The binder lies across a mostly greasy patch of the target, where the edge of a β-sheet meets two loops, one rich in glycine and leucine and the other carrying an arginine. The target is a tail terminator protein from the Caudoviricetes, the tailed bacteriophages, in which such proteins cap the end of the tail tube. The binder is a minibinder of 82 residues.

Target sequence: MSDPYAELVSYLHEAGQVVYTELPHDAPLHRLPCIDLQPAGPDVRLGGLNALGGDLVSIDVDLYVPVAYWQAGKAAEHARALRHHLSRFRIQSMCVVDVTRPKKLPDRNEHIRRLGMTATLAVMA

Starting binder sequence: GTVIVVFIKGKTVAILIKQGDEYNAFTEEVKDPKNATITVKAKDNTFKIVIKDGKIKVTDLNSGSSEEDPLDDDMYAFHLPN

Predicted structure:
């Protein structure tokens, strides 16, 4: 049974990204740019997919960058490339069917900027 | 555009059709997953999936748009301009 988080981590690692499913205590300050993957709500079981144990799985993909990276315009370029790369994800049991347009998210740390997008995957058991 | 995902496992063919923000999913049992024809209706459009001669082809019967891939995997994603 394939785990969509593990598969996305592997896919993004192959593209040279620093990726977490649980941010380390010091990650925003130590290893930037980085990507955090979190659930974006409950999995959705559609009738036709249920016969094969399939779900729609939504995953929030948050890009964390330093302010200087943001001010140089590099974050916007990075988020666009990430969105495109995610849109091409397809393996034997799952694929991305949608990625939302990146949006700026607030962060309590004044030295950090965040761009968030949501990837929706069709995941078969 | 329209995104159509076809997943084949054994004799079961699962079909997911995304049209804008709307998702519709279907399951069909076929006698031969290497030679099958499936027709499904989602919203106002009828889609035909043909698996034949080592290929899988999806056609929107309303627009005539189609896309085809080699039959060499379990999952296929098609993007139609509709």
């Amino acid at each position: 049974m394939s785990d969509p988080y593990a598969e996305l981590v592997s896919y993004l690692h192959e593209a040279g990204q620093v990726v977490y499913t649980e941010l380390p205590h010091d990650a925003p300050l130590h290893r930037l740019p980085c990507i955090d993957l979190q659930p974006a709500g409950p999995d959705v079981r559609l009738g036709g997919l249920n016969a094969l144990g399939g779900d729609l799985v939504s995953i929030d993909v948050d890009l964390y960058v330093p302010v200087a990276y943001w001010q140089a315009g590099k974050a916007a370029e990075h988020a666009r490339a990430l969105r495109h790369h995610l849109s091409r994800f397809r393996i034997q049991s799952m694929c991305v069917v949608d990625v939302t347009r990146p949006k700026k998210l607030p962060d309590r740390n004044e030295h950090i900027r965040r761009l968030g997008m949501t990837a929706t995957l069709a995941v078969m058991a | 555009g329209t995104v159509i995902v076809v997943f084949i496992k054994g004799k079961t063919v699962a079909i997911l059709i995304k049209q804008g923000d709307e998702y519709n999913a279907f399951t069909e049992e076929v006698k031969d997953p290497k030679n099958a024809t499936i027709t499904v209706k989602a919203k106002d459009n009828t889609f035909k999936i043909v698996i034949k001669d080592g290929k899988i082809k999806v056609t929107d019967l309303n627009s005539g748009s189609s896309e085809e891939d080699p039959l060499d995997d379990d999952m296929y994603a098609f993007h139609l301009p509709n």

On the target, strand residues M94, C95, V96 and V97 formed the apolar floor of the site, with L56, A122 and M124 beside them and the acidic D98 at one end. The first loop ran from L46 to G53 and the second from R90 to S93. The starting binder met this surface mainly with its strands. Its V5 sat on C95, F7 on L52 and M124, T12 and A14 on L52, and Y23 on L56 and V97. Its K18 formed a salt bridge with D98, A25 and T27 lay along the first loop, and D74 and M75, in a binder loop, reached Q92 and the strand beyond it. All structures and all effects on binding described here were computed, not measured.

Each round tested one or two mutations on the reference, meaning the best design up to that point.

The first round tried T27V, in the binder's third strand. Predicted affinity was essentially unchanged, so the reference stayed as it was. The side chain of T27 had hydrogen-bonded to the backbone of target G48 and touched A51. V27 could not make that bond, but it packed against G48 and L49 instead. The apolar contact probably made up for the lost polar one.

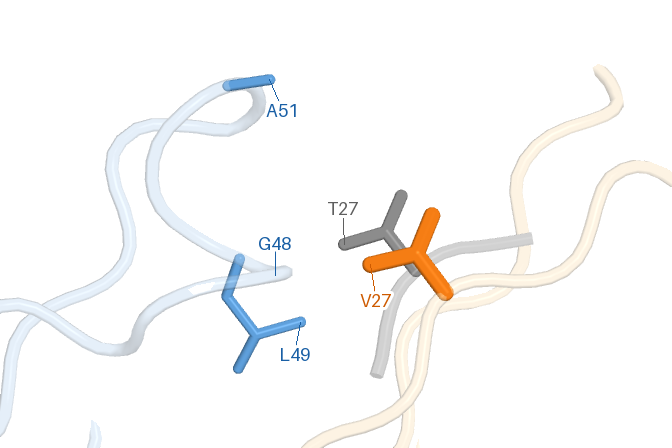
Close-up of T27V, with the old side chain in gray, the new one in orange and target residues G48, L49 and A51 in blue. Dashes in these pictures mark polar contacts in a single prediction; the text goes by what most predictions agree on, which may be fewer bonds.

The next round took D74R, in the binder loop facing the target's second loop. The change was computed to be favorable, and R74 was carried forward into the reference. D74 had hydrogen-bonded to target Q92 and packed on it, whereas R74 only grazed that residue. The visible contacts therefore shrank while the prediction improved, and they do not explain the gain.

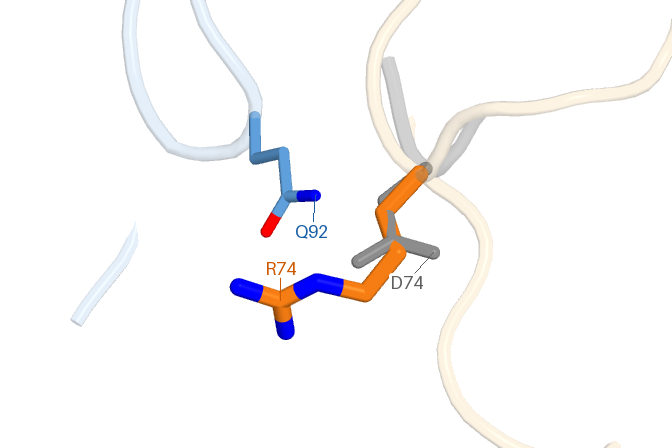
Close-up of D74R beside target residue Q92.

A14W then replaced a small residue in the binder's second strand with the largest aromatic one. It was less likely to bind, by the model, and the reference kept A14. The alanine had rested on target L52. The tryptophan left L52 and spread over L46, G54, A122 and M124. Meanwhile Y23 lost its contact with V97, and T27 lost its hydrogen bond to G48. The likely reason is size: the bulky ring gained contacts of its own but seems to have disturbed its neighbors.

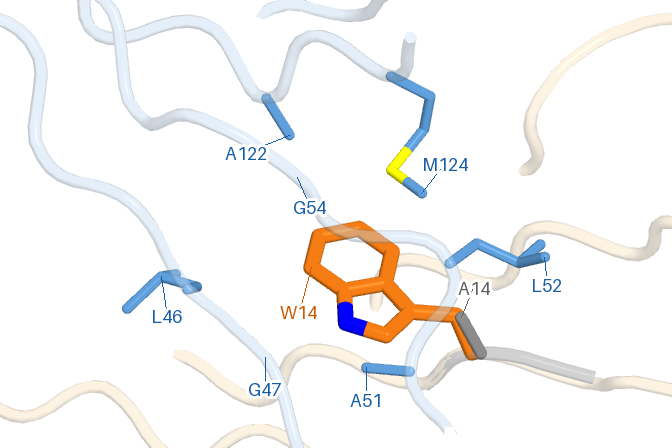
Close-up of A14W near target residues L46, G47, A51, L52, G54, A122 and M124.

In the following round the mutation was F7N, in the first strand. Predicted affinity was much lower, and F7 stayed in the reference. The phenylalanine had covered target L52 and M124, while the asparagine made only marginal contact with M124 and Q92. New contacts between the binder's D72 and R74 and target R90 did not make up the difference. A small polar side chain probably could not replace the lost apolar cover here.

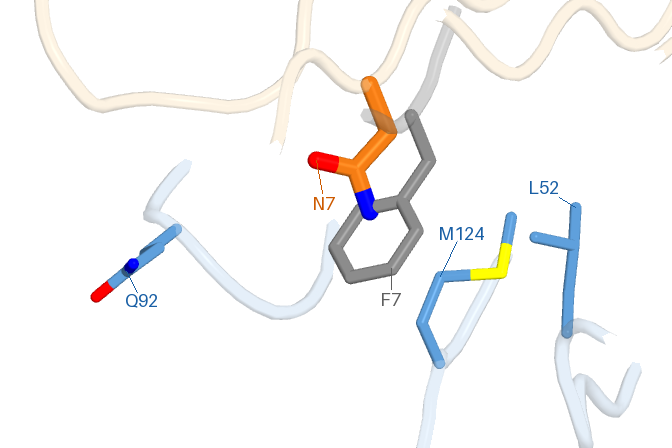
Close-up of F7N near target residues L52, Q92 and M124.

Two neighbors in the second strand changed together next, I15V and L16A. The pair was expected to reduce affinity by a large margin, and the reference did not change. I15 had made only a light contact with target L49, and V15 made none that lasted. L16 had packed on both L46 and L49, but the shorter A16 kept only L49. Lost apolar bulk is a reasonable explanation, though the pair cannot show how much each mutation contributed.

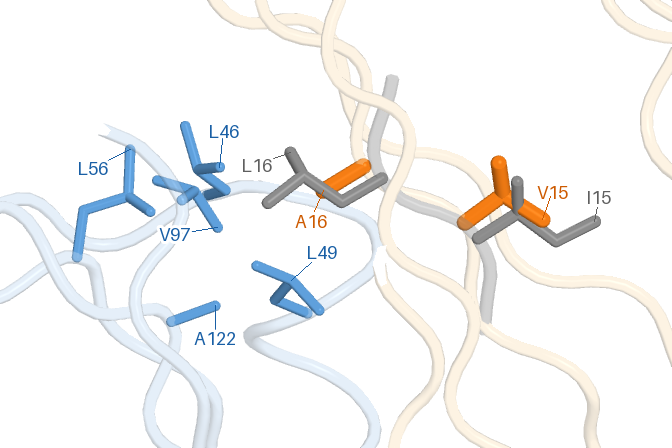
Close-up of I15V and L16A near target residues L46, L49, L56, V97 and A122.

The same position was tested again with L16I, a swap between two apolar side chains of equal size. It was more likely to bind, by the model, and I16 joined the reference. Like the leucine before it, I16 packed on target L46 and L49. The only other gain was a contact between the binder's M75 and target R90. Keeping the apolar bulk fits with keeping the contacts, but the contacts say little about why isoleucine should be better.

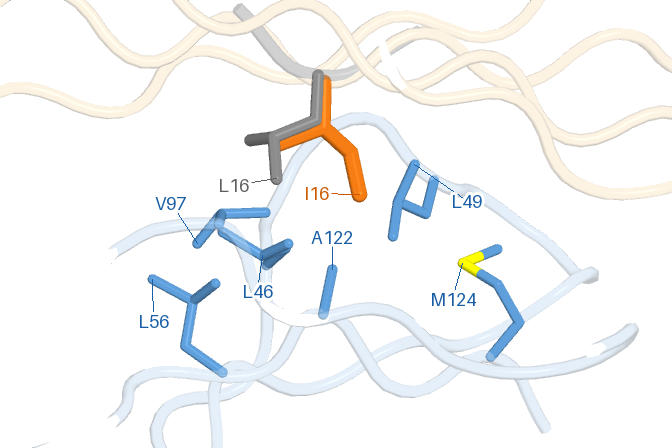
Close-up of L16I near target residues L46, L49, L56, V97, A122 and M124.

A36V came next, in the binder's fourth strand. It left predicted affinity about where it was, and the reference kept A36. Neither the alanine nor the valine had a steady contact with the target. A small increase in apolar size away from the interface would be expected to matter little to binding.

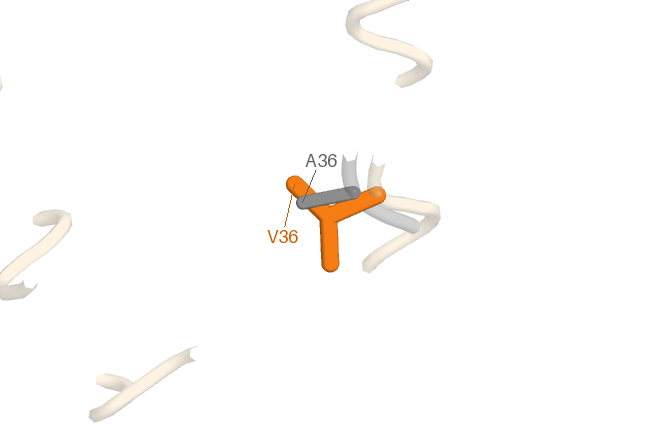
Close-up of A36V, with no target residue near enough to be drawn.

The next round paired F7S with T27E. Together they were expected to enhance affinity, and both were carried forward. S7 kept the contact with target M124 but gave up L52. At position 27, the threonine's bond to the backbone of G48 was replaced by side-chain hydrogen bonds from E27 to the backbone of N50, A51 and L52, along with packing on L49, N50 and A51. Elsewhere, D72 took over from D73 as the salt-bridge partner of target R90, and K18 lost its salt bridge with D98. The new polar contacts of E27 may account for the gain, but neither mutation was tested alone. F7N had scored poorly by itself, so this result does not show that a small polar residue at position 7 is helpful.

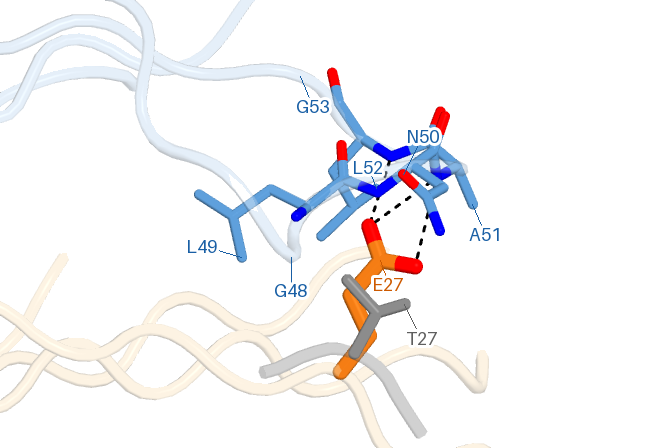
Close-up of T27E near target residues G48, L49, N50, A51, L52 and G53.

D60N and M75P followed as a pair. They were computed to be unfavorable, and the reference held. Residue 60, in the sixth strand, had no steady target contact before or after. M75 had been a busy residue: its backbone hydrogen-bonded to R90 and I91, and its side chain packed on Q92, S93, M94, C95 and M124. P75 kept the bond to R90 but lost the one to I91, along with the packing on S93 and M124. The smaller side chain probably covered less of the apolar surface, although this pair alone cannot assign the loss.

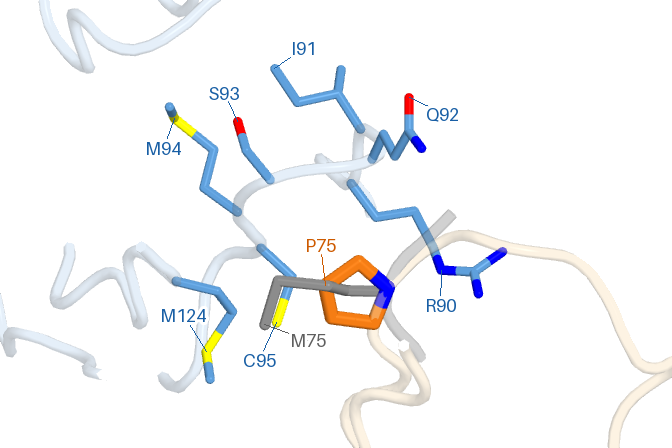
Close-up of M75P near target residues R90, I91, Q92, S93, M94, C95 and M124.

D72N changed a binder loop residue from acidic to neutral at nearly the same size. Predicted affinity was lower, and D72 was retained. The aspartate had formed a salt bridge with target R90, and the asparagine had no steady contact at all. The backbone bond from M75 to R90 disappeared too. Losing the negative charge opposite a positive one is the likely cause.

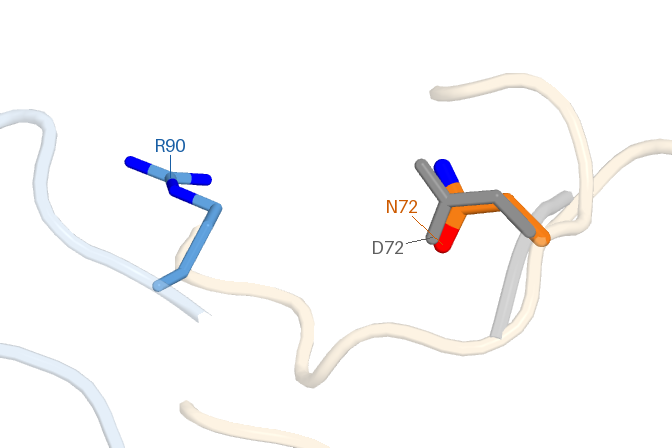
Close-up of D72N near target residue R90.

V3I and M75P were then tried together. The model judged this version less likely to bind, so the reference was not replaced. I3, in the first strand, still packed on target V97 and also reached D98, a modest gain from a slightly larger side chain. P75 again lost its backbone bond to I91 and its packing on S93 and M124. The extra contact at position 3 evidently did not offset whatever the pair cost.

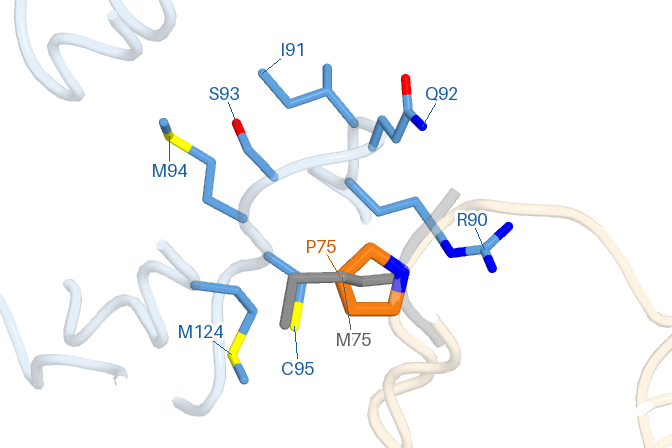
Close-up of M75P near target residues R90, I91, Q92, S93, M94, C95 and M124.

Another pair, F26N and M75E, came next. It was expected to reduce affinity sharply, and neither mutation was kept. F26 had touched target G48 and L49 only lightly, while M75 had the broad set of contacts already described. The model did not place the altered residues reliably, so there are no new contacts to interpret and no sound way to divide the blame.

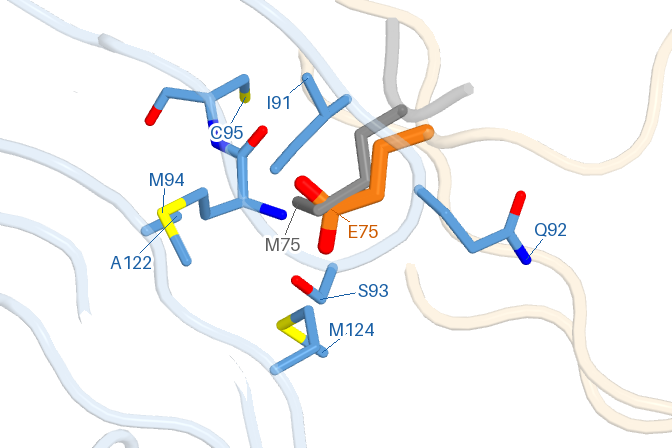
Close-up of M75E near target residues I91, Q92, S93, M94, C95, A122 and M124.

M75P was then tested by itself. Predicted affinity was again lower, and M75 stayed. The contact changes matched those seen when proline came with a partner: the bond to I91 and the packing on S93 and M124 were lost, while K18 regained its salt bridge with D98. Proline alone was therefore enough to weaken the predicted binding, most likely because it filled less of the apolar site than methionine.

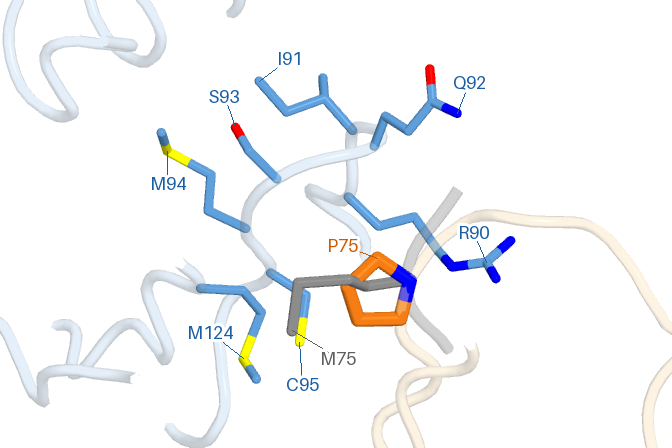
Close-up of M75P alone, near target residues R90, I91, Q92, S93, M94, C95 and M124.

R74F swapped a charged side chain for an aromatic one. This was computed to be unfavorable, and R74 remained in the reference. Both residues packed on target R90 and I91, and the phenylalanine also removed a positive charge lying close to that of R90. Easing this apparent repulsion brought no predicted benefit, and the contacts do not explain why.

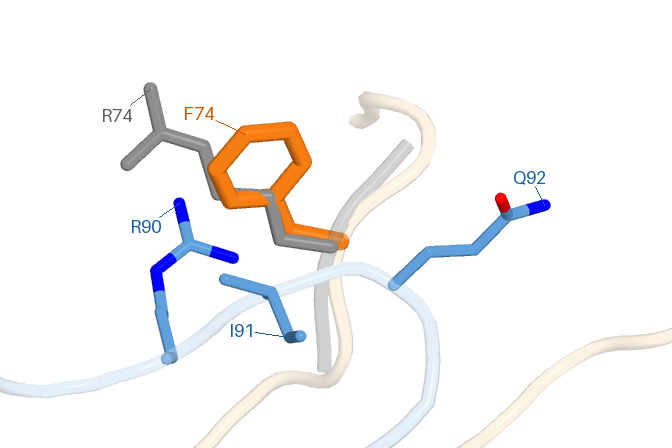
Close-up of R74F near target residues R90, I91 and Q92.

K18I and D73S were changed together. The pair was much less likely to bind, by the model, and the reference stood. K18 had lain against target V97 and D98, but I18 kept only V97. D73 and S73 each made slight contact with Q92. The salt bridge between D72 and R90 also vanished. Losing a positive side chain beside the acidic D98 may have contributed, but the two mutations were never separated.

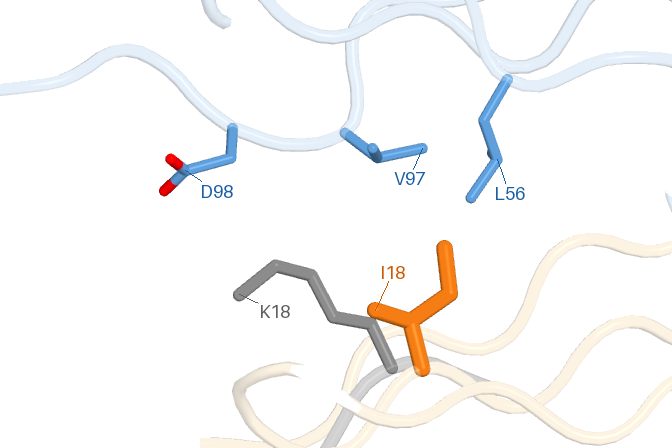
Close-up of K18I near target residues L56, V97 and D98.

M75E was also tested alone. Predicted affinity fell by a large margin, and M75 was kept. The glutamate held the backbone bonds to R90 and I91, and even added one to Q92 and a side-chain bond to the backbone of C95. It lost the packing on Q92, S93 and M124. A charged side chain probably suits this largely apolar pocket poorly, even when it finds hydrogen bonds.

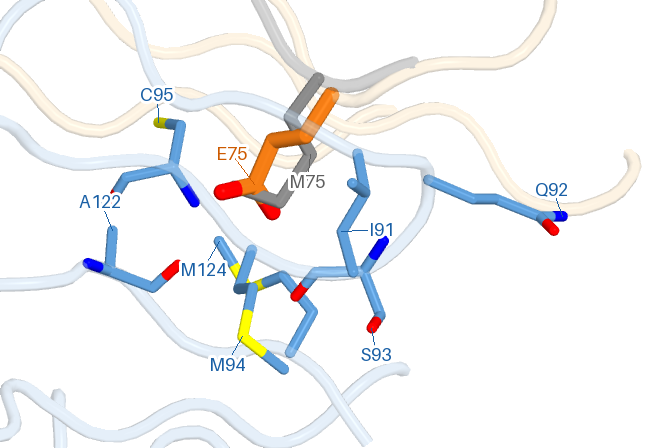
Close-up of M75E near target residues I91, Q92, S93, M94, C95, A122 and M124.

The best design overall was the one that emerged from the round pairing F7S with T27E. It carried D74R, L16I, F7S and T27E, and its predicted affinity was far higher than that of the starting design.

Best binder sequence: GTVIVVSIKGKTVAIIIKQGDEYNAFEEEVKDPKNATITVKAKDNTFKIVIKDGKIKVTDLNSGSSEEDPLDDRMYAFHLPN

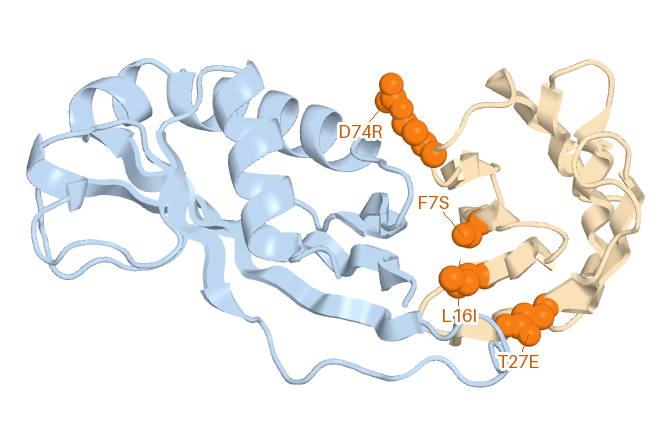
The whole complex, with the target in pale blue, the binder in pale orange and the side chains that differ from the start shown as orange spheres.

Taken together, the predictions favor a binder that matches each part of this target separately. Against M94, C95 and M124 they favor a long, flexible, apolar side chain, and M75 filled that role: proline cost affinity and glutamate cost more, each when tested alone. Against L46 and L49 they favor a branched apolar residue at position 16, with isoleucine ahead of leucine. Alanine there did badly, but only alongside I15V. Position 14, near L52, favored a small residue over tryptophan.

Charge mattered at the edges. An acidic residue at position 72 suited target R90, and losing that charge was unfavorable. Arginine at position 74 was preferred to both aspartate and phenylalanine, for reasons the contacts leave open. Lysine at position 18 fits the acidic D98, although its replacement was tested only together with D73S.

Along the first loop, position 27 accepted valine without a change, and glutamate there was part of a favorable pair, with hydrogen bonds to the loop backbone as the plausible benefit. Position 7 remains uncertain: asparagine alone was strongly unfavorable, while serine was accepted only together with T27E. The main things to avoid are a charge or a shortened side chain at position 75, excess bulk at position 14, and the loss of the acidic partner for R90.